Researcher: An exposed tyrosine sits on a strand of bacterial glycine cleavage system H protein, with acidic and hydrophobic side chains nearby. That surface is the target, and the binder is an antibody Fv.

Target sequence: MMIDPDARYLKTHEWAKKDGNLIAVGLTAYAIEQLGDIVYLELPEVGRTLKQGDMFGVVESVKSASDMYAPVSGTVVQANAAACDNPDSLKQDPYGAGWLIKIDPSDIAELDGLMDAEAYRKFLETEA

Starting Fv: VH: EVTLKESGPALVKPTQTLTLTCTFSGFSKPFEFLRAGWIRQPPGKALEWLANIRSMNRKDYNPSLKNRLTISKDTSKNQVVLTMTNMDPVDTATYYCARTKKGRIDVWGQGTMVTVSS VL: DIQMTQSPSSLSASVGDRVTITCLASEDISDFLAWYQQKPGKAPKLLIYAADNLESGVPSRFSGSGSGTDYTLTISSLQPEDFATYYCQQLYSFPLTFGGGTKVEIK

Structure prediction before any mutation:
Amino acid sequence: MMIDPDARYLKTHEWAKKDGNLIAVGLTAYAIEQLGDIVYLELPEVGRTLKQGDMFGVVESVKSASDMYAPVSGTVVQANAAACDNPDSLKQDPYGAGWLIKIDPSDIAELDGLMDAEAYRKFLETEA
Amino acid sequence: EVTLKESGPALVKPTQTLTLTCTFSGFSKPFEFLRAGWIRQPPGKALEWLANIRSMNRKDYNPSLKNRLTISKDTSKNQVVLTMTNMDPVDTATYYCARTKKGRIDVWGQGTMVTVSS
Amino acid sequence: DIQMTQSPSSLSASVGDRVTITCLASEDISDFLAWYQQKPGKAPKLLIYAADNLESGVPSRFSGSGSGTDYTLTISSLQPEDFATYYCQQLYSFPLTFGGGTKVEIK
Repeated sequence: MMIDPDARYLKTHEWAKKDGNLIAVGLTAYAIEQLGDIVYLELPEVGRTLKQGDMFGVVESVKSASDMYAPVSGTVVQANAAACDNPDSLKQDPYGAGWLIKIDPSDIAELDGLMDAEAYRKFLETEA
Repeated sequence: EVTLKESGPALVKPTQTLTLTCTFSGFSKPFEFLRAGWIRQPPGKALEWLANIRSMNRKDYNPSLKNRLTISKDTSKNQVVLTMTNMDPVDTATYYCARTKKGRIDVWGQGTMVTVSS
Repeated sequence: DIQMTQSPSSLSASVGDRVTITCLASEDISDFLAWYQQKPGKAPKLLIYAADNLESGVPSRFSGSGSGTDYTLTISSLQPEDFATYYCQQLYSFPLTFGGGTKVEIK
């Protein structure tokens, strides 16, 4: 299972990665595989203020929906309209073009408290 | 339990603009992420989808009515608003607001009857 | 536009009968099909989504089947409260189109 060594991870399978002064956020390759065919993404409006752990959006397959949670606190400055138009594109490049939102972080130190790639890999081994 | 209530005029004259408001209550997720739509049903006739509104101000309109419809969301009032211009007697119908998901409409309002006549 | 052809337009049946209603899509809709029940003077109610998934609280006598372009709603043992008009809807592509409806009357 592909895991980006430069990203940080939540137990709910979101990733966070520095993108200049911003934090890019998306779903892990594992999460995308578990969802199957993704048919909708509901993303926040630009300007939305988030606290770490807040719900920032919804991802849906044909038969199920999952909430997505903010890895860090801050303000949403970009949301990926192309991914909303073609959610299948998340499968092709989960950690690059598959980004969902970009946050202007209010507390960058929160990123250091998240799982690194090795910790996430070990966490996945305990998931069935 | 999510509930939806339509409000607007019961009678509209031909050529006037209809404005319908749908008020959401009982929802637990941020209103921003609630998807909504409008469906109408002329008396004794089949259902016809009109419009949807989703997150990031994404809107979809029935192309047969596209130039006449505007849908918007007012998050401060938990409302979805439909505007339909140039009303005609053939537009007489019960208008439903709805909560939508991909693949289904899972909550319907009770509907509001709109009559278009002189 | 994807056209939904629903048949029959009406039927009469007795309590306990097995009732079958069909819906034909003009194109493959990949199971993005819902069934609704509407009683006179009331809003529609969701029965089945994604072709074969029973909505919570809907009696198990209702079932959906089909794929591609051909879809079916079955009521395994018709009950008096099942007097209604039934609609299919495709939600694969815009505009989201409904079938013409099937009116089920109890003898």

Modeller: All structures and outcomes here are computed, and none is measured. Numbering is sequential along each chain, with no antibody scheme. Each design alters the best one so far, called the template.

Researcher: What does heavy-chain K29R+P30H+R54H do?

Modeller: It comes out behind in the prediction. In the template, heavy-chain K29 and P30 of CDR-H1 rest against target M55, and the lysine forms a salt bridge with target D67. Heavy-chain R54 of CDR-H2 lies on target Y40. The variant cannot be placed reliably, so its contacts are unknown.

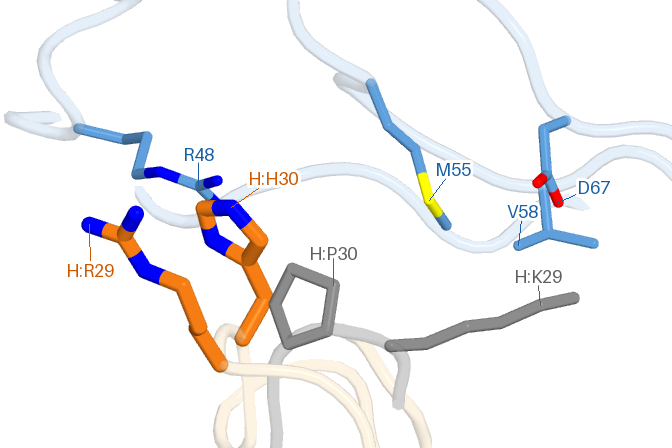
Heavy-chain K29R+P30H overlaid on the template's pose, with old side chains gray, new ones orange, and target R48, M55, V58 and D67 blue. Dashes in these pictures mark polar contacts in a single prediction; the text goes by what most predictions agree on, which may be fewer bonds.

Researcher: And heavy-chain P30H+R54H, keeping the lysine?

Modeller: The modelled interface deteriorates, again with no dependable pose. Retaining the partner of target D67 is not enough to offset the other changes.

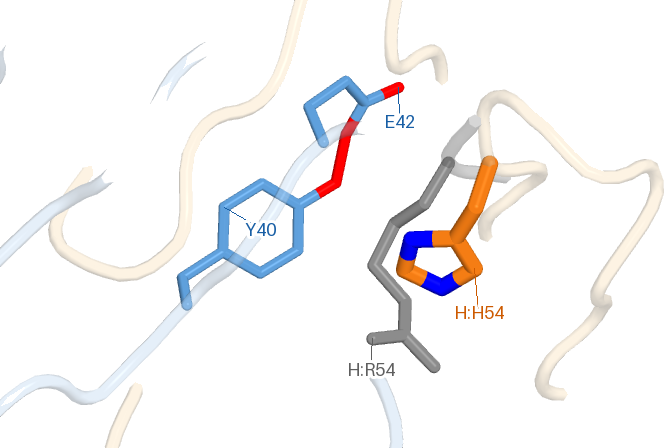
Heavy-chain R54H beside target Y40 and E42.

Researcher: What about heavy-chain K29R+P30H?

Modeller: That also falls behind, and its placement is uncertain. These designs all remove the proline, which may shape CDR-H1 against target M55 in the starting pose, but none changes it alone.

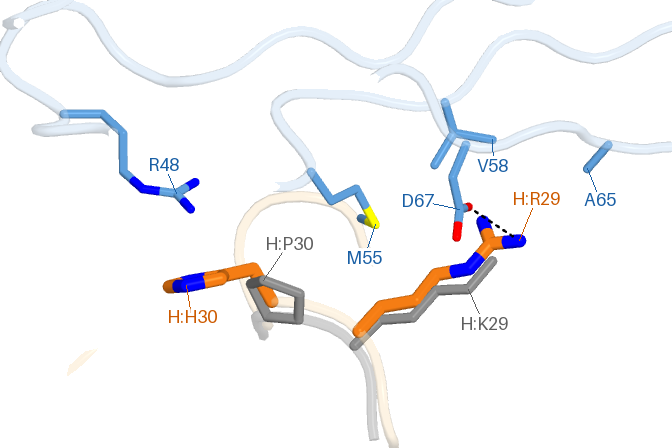
Heavy-chain K29R+P30H near target M55, A65 and D67.

Researcher: How does heavy-chain K29R+F33G fare?

Modeller: The prediction puts it behind. In the template, heavy-chain F33 spreads over target E42, L43, P44, M55, F56 and G57. Glycine would plausibly leave that largely hydrophobic patch uncovered, though there is no trustworthy pose to confirm it.

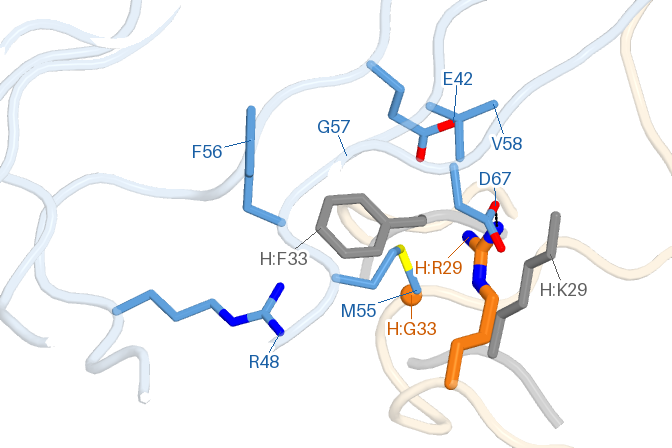
Heavy-chain K29R+F33G with target E42, M55, F56 and D67.

Researcher: What happens with heavy-chain R54H+G103T?

Modeller: The modelled interface improves greatly, and this becomes the template. Where arginine only leaned on target Y40, heavy-chain H54 hydrogen-bonds to it and touches target E42. In CDR-H3, heavy-chain T103 hydrogen-bonds to the backbone of target V62, whereas glycine had no steady contact.

The pose also shifts. Heavy-chain M56 gains a backbone hydrogen bond to target E42 and packing on target P44, while heavy-chain E32 leaves target E45, losing both a hydrogen bond and a close approach of like charges. Neither change can take sole credit.

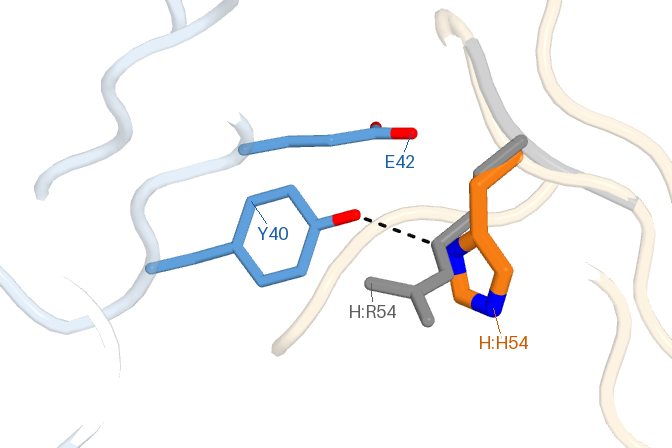
Heavy-chain R54H by target Y40 and E42, with the old binder laid onto the new pose.

Researcher: From there, what does heavy-chain H54R+K101R give?

Modeller: It comes out behind. Heavy-chain R54 keeps a hydrogen bond to target Y40 and forms a salt bridge with target D85. Heavy-chain R101 pairs with target E60, which lysine only grazed. But the pose moves, and heavy-chain M56 loses its hold on target E42 and P44. The added salt bridges apparently do not repay that loss.

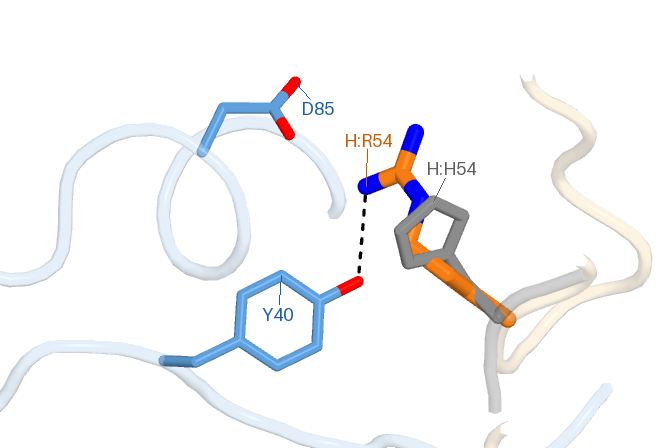
Heavy-chain H54R with target Y40 and D85, the old binder superposed on the new pose.

Researcher: And heavy-chain M56W+R104G?

Modeller: It lands far behind in the prediction, with no reliable placement. In the template, heavy-chain M56 fits against target E42, L43, P44, F56 and G57, and heavy-chain R104 hydrogen-bonds to the backbone of target V62 and K63. Tryptophan may be too bulky, and glycine lacks arginine's side-chain donors. Either could be responsible.

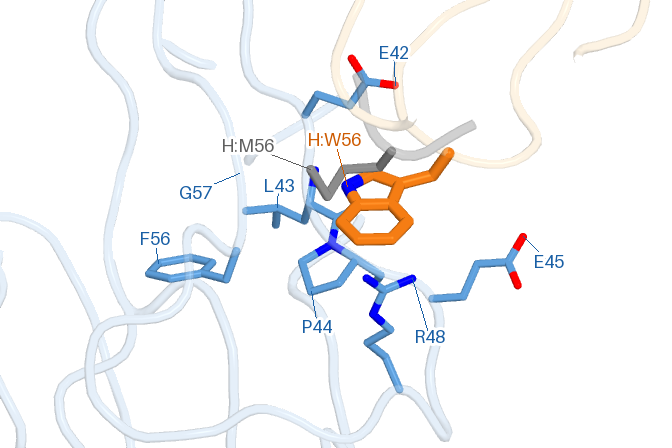
Heavy-chain M56W among target E42, L43, P44 and F56.

Researcher: How about heavy-chain H54R+T103L?

Modeller: The modelled interface deteriorates sharply. Heavy-chain L103 touches target V39 and V62 but lacks threonine's hydrogen bond, and heavy-chain R54 trades target Y40 for D85. The pose shifts, and heavy-chain M56 again loses its backbone bond to target E42. That happens both times the arginine returns, suggesting that it steers the binder into a different seating.

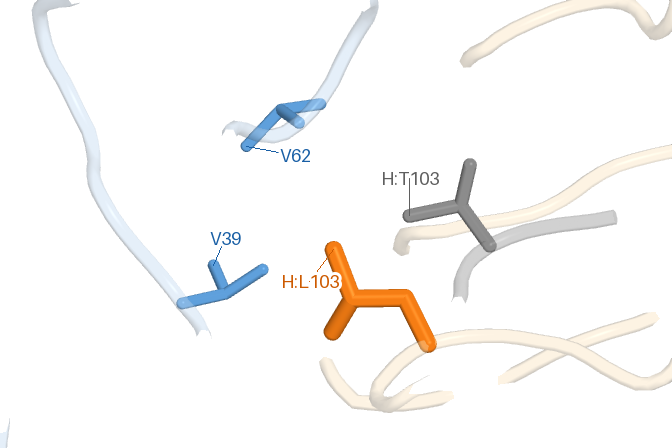
Heavy-chain T103L next to target V39 and V62.

Researcher: What comes of heavy-chain K29H+M56L?

Modeller: This pair comes out ahead in the prediction and is carried forward. Heavy-chain H29 replaces the salt bridge to target D67 with a hydrogen bond and packing. Heavy-chain L56 keeps the backbone bond to target E42 and still covers target L43, P44 and F56, while heavy-chain S55 now meets target V58. Leucine, less flexible than methionine, may settle on this patch more readily, but its effect is not isolated.

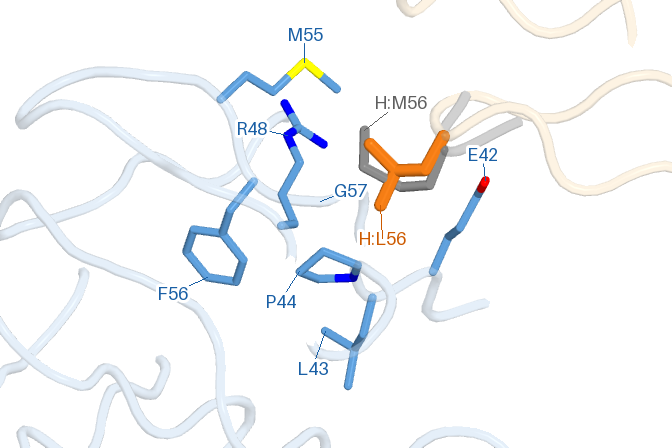
Heavy-chain M56L with target E42, L43, P44 and F56.

Researcher: What does heavy-chain R35F+S55Y+K101R do?

Modeller: It trails far behind, without a credible pose. Phenylalanine cannot reproduce the salt bridge from heavy-chain R35 to target E60, and tyrosine may crowd the spot where heavy-chain S55 makes a backbone bond to target E42. Heavy-chain K101 only skims target E60 and A65, so its part is unclear.

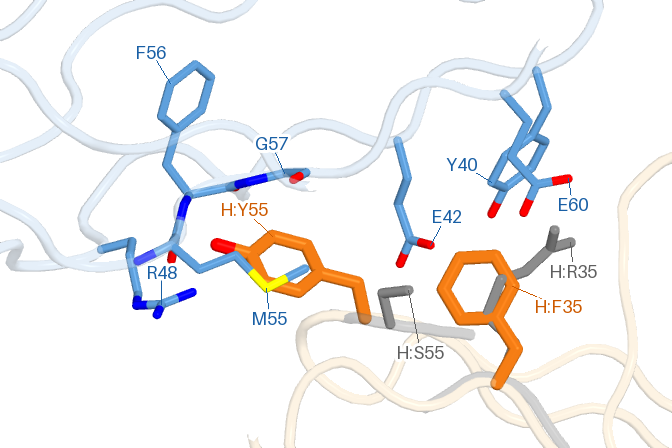
Heavy-chain R35F+S55Y overlaid on the template's pose near target Y40, E42 and E60.

Researcher: And heavy-chain H29R+P30H+F33G?

Modeller: Here the modelled interface improves, making this the template. Heavy-chain R29 restores a salt bridge to target D67 and reaches target A65. Heavy-chain H30 rests on target Y69, whereas proline had no steady partner. Heavy-chain G33 hardly reaches the target, and heavy-chain L56 extends onto target M55.

These same residues appear in designs that fall behind the starting Fv, so context probably matters. In the shifted pose, heavy-chain F33 touches only target M55, and the leucine covers much of its former patch. Removing the ring may therefore cost little.

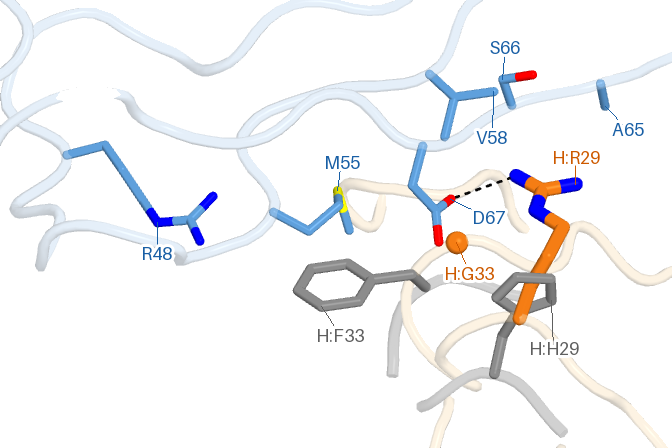
Heavy-chain H29R+F33G near target M55, V58, A65 and D67.

Researcher: How does heavy-chain R35N+L56F+R104A compare?

Modeller: The prediction places it far behind. Heavy-chain N35 loses the salt bridge to target E60, and heavy-chain A104 lets go of target V62 and K63. Heavy-chain F56 packs broadly, but both it and heavy-chain S55 lack the backbone bonds to target E42. Heavy-chain T103 loses its hydrogen bond too. Aromatic packing seems a poor substitute for this polar network.

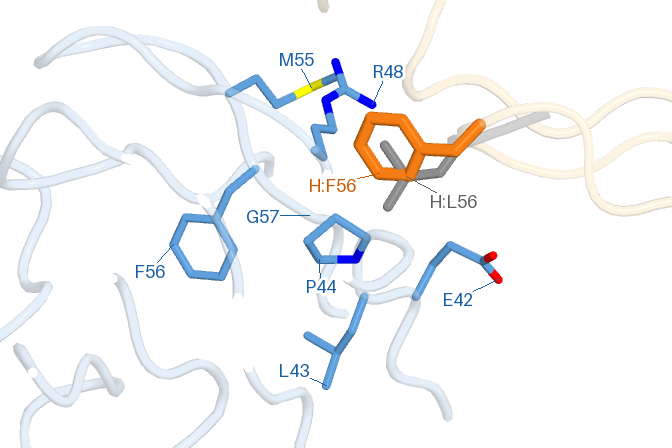
Heavy-chain L56F among target E42, L43, M55 and F56.

Researcher: What about heavy-chain R35A+L56N+K101D?

Modeller: The modelled interface deteriorates badly, and no dependable pose emerges. Heavy-chain R35 and K101 both meet target E60 in the template, so removing their positive charges and adding an acid probably turns attraction into repulsion. Asparagine would also bring a polar group to the leucine's hydrophobic patch.

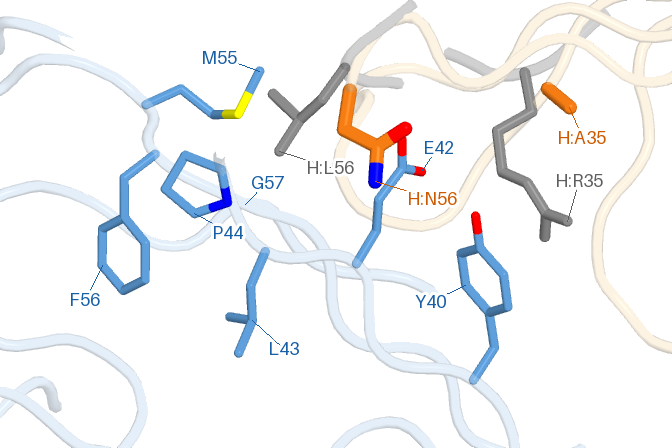
Heavy-chain R35A+L56N laid onto the template's pose beside target Y40, E42, L43 and F56.

Researcher: Where does heavy-chain H30K+L56Y end up?

Modeller: Behind the template in the prediction. Heavy-chain K30 only brushes target Y69, where histidine packed. Heavy-chain Y56 keeps leucine's contacts and adds hydrogen bonds to the backbone of target F56 and G57. However, heavy-chain R35 stops packing against target E60, and heavy-chain S55 leaves target V58. With gains and losses together, the contacts do not clearly explain the result.

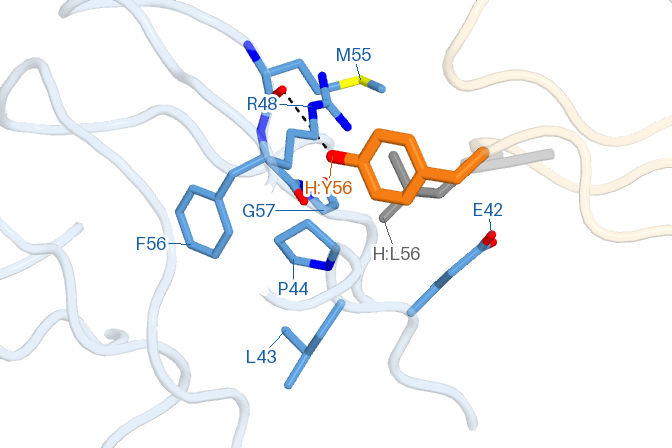
Heavy-chain L56Y with target E42, R48, F56 and G57.

Researcher: And heavy-chain H30A+R35Y+S55N?

Modeller: That design comes out far behind. Heavy-chain A30 gives up target Y69, and heavy-chain Y35 scarcely reaches target E60 and leaves target Y40. Heavy-chain N55 preserves the backbone bond to target E42 and adds contact with target M55, so the missing salt bridge and packing are the likelier causes.

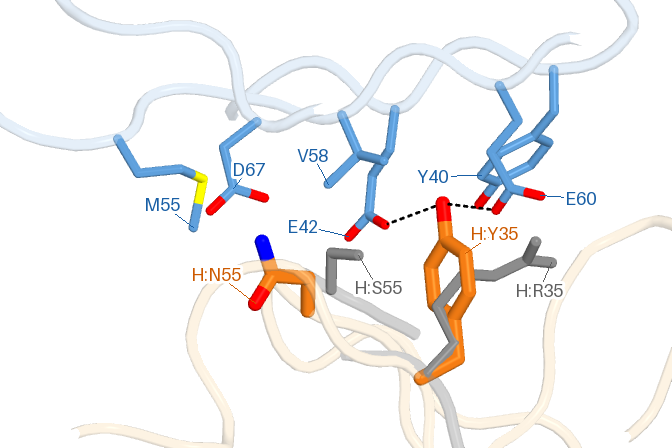
Heavy-chain R35Y+S55N near target Y40, E42, V58 and E60.

Researcher: What happens with heavy-chain E32D+S55T+R104I?

Modeller: There is a large deterioration in the modelled interface, and the binder's position is unresolved. Isoleucine has no side-chain donors for the backbone of target V62 and K63. The shorter aspartate may miss target M55, and branched threonine may fit poorly by target E42 and V58. These possibilities cannot be separated.

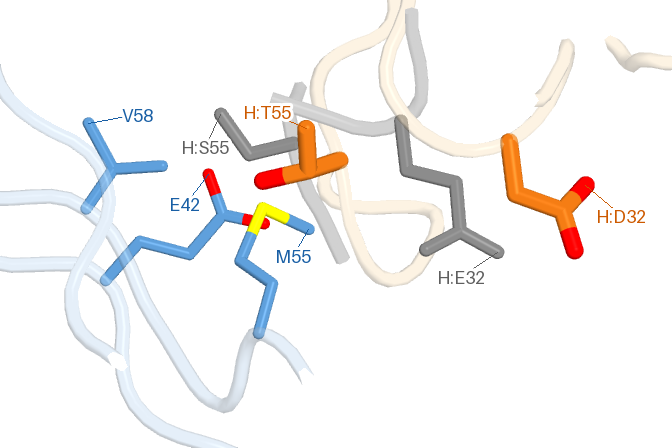
Heavy-chain E32D+S55T beside target E42, M55 and V58.

Researcher: How does heavy-chain H30P+L56Q+T103L fare?

Modeller: It falls far behind in the prediction. Heavy-chain P30 still touches target Y69. Heavy-chain Q56 hydrogen-bonds to target R48 and the backbone of target F56, but stops packing against target M55 and F56. Heavy-chain L103 again forfeits the bond to target V62, and light-chain F32 loses target V39. A polar side chain on the hydrophobic patch and a nonpolar one at a hydrogen-bonding site may both be mismatches.

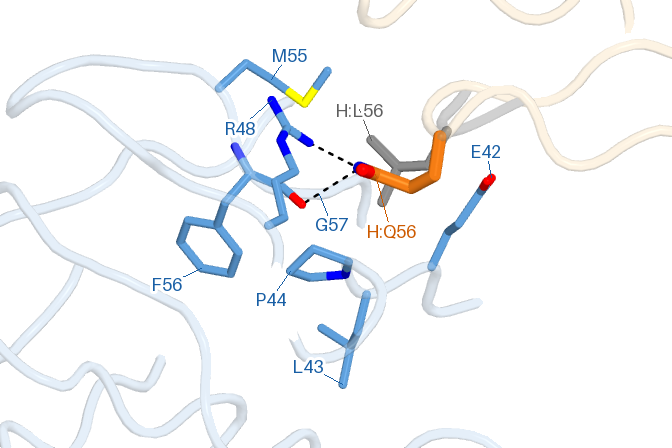
Heavy-chain L56Q among target E42, R48, M55 and F56.

Researcher: Which design is best overall?

Modeller: The one carrying heavy-chain K29R+P30H+F33G+R54H+M56L+G103T relative to the start, with the light chain unchanged. It comes out far ahead of the starting Fv, with a confidently predicted interface.

Its sequence: VH: EVTLKESGPALVKPTQTLTLTCTFSGFSRHFEGLRAGWIRQPPGKALEWLANIHSLNRKDYNPSLKNRLTISKDTSKNQVVLTMTNMDPVDTATYYCARTKKTRIDVWGQGTMVTVSS VL: DIQMTQSPSSLSASVGDRVTITCLASEDISDFLAWYQQKPGKAPKLLIYAADNLESGVPSRFSGSGSGTDYTLTISSLQPEDFATYYCQQLYSFPLTFGGGTKVEIK

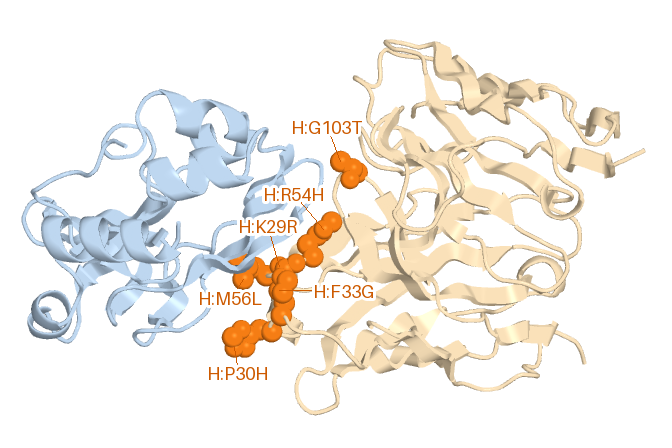
The whole final complex, with the target pale blue, the binder pale orange, and side chains that differ from the start as orange spheres.

Researcher: So what does this target want from a binder?

Modeller: The predictions favor positive side chains at particular acids: heavy-chain R29 at target D67, and heavy-chain R35 and K101 at target E60. They favor a small residue and a medium hydrophobic one, heavy-chain S55 and L56, making backbone bonds to target E42 while the leucine covers target L43, P44, M55 and F56. At the target loop bearing V62 and K63, they favor hydrogen-bond donors, heavy-chain T103 and R104.

Around these, heavy-chain H30 meets target Y69, heavy-chain K102 lies along target V39 and Y40, and light-chain F32 and Y49 add aromatic packing. Heavy-chain H54 has no steady contact in the final model, so it may matter mainly for the pose.

The predictions disfavor designs that replace heavy-chain R35 or R104, restore heavy-chain R54, put leucine at heavy-chain 103, or make heavy-chain 56 aromatic or polar, although all of these are inferences from combined changes. They favor preserving the backbone hydrogen bonds over adding salt bridges or bulk at their expense.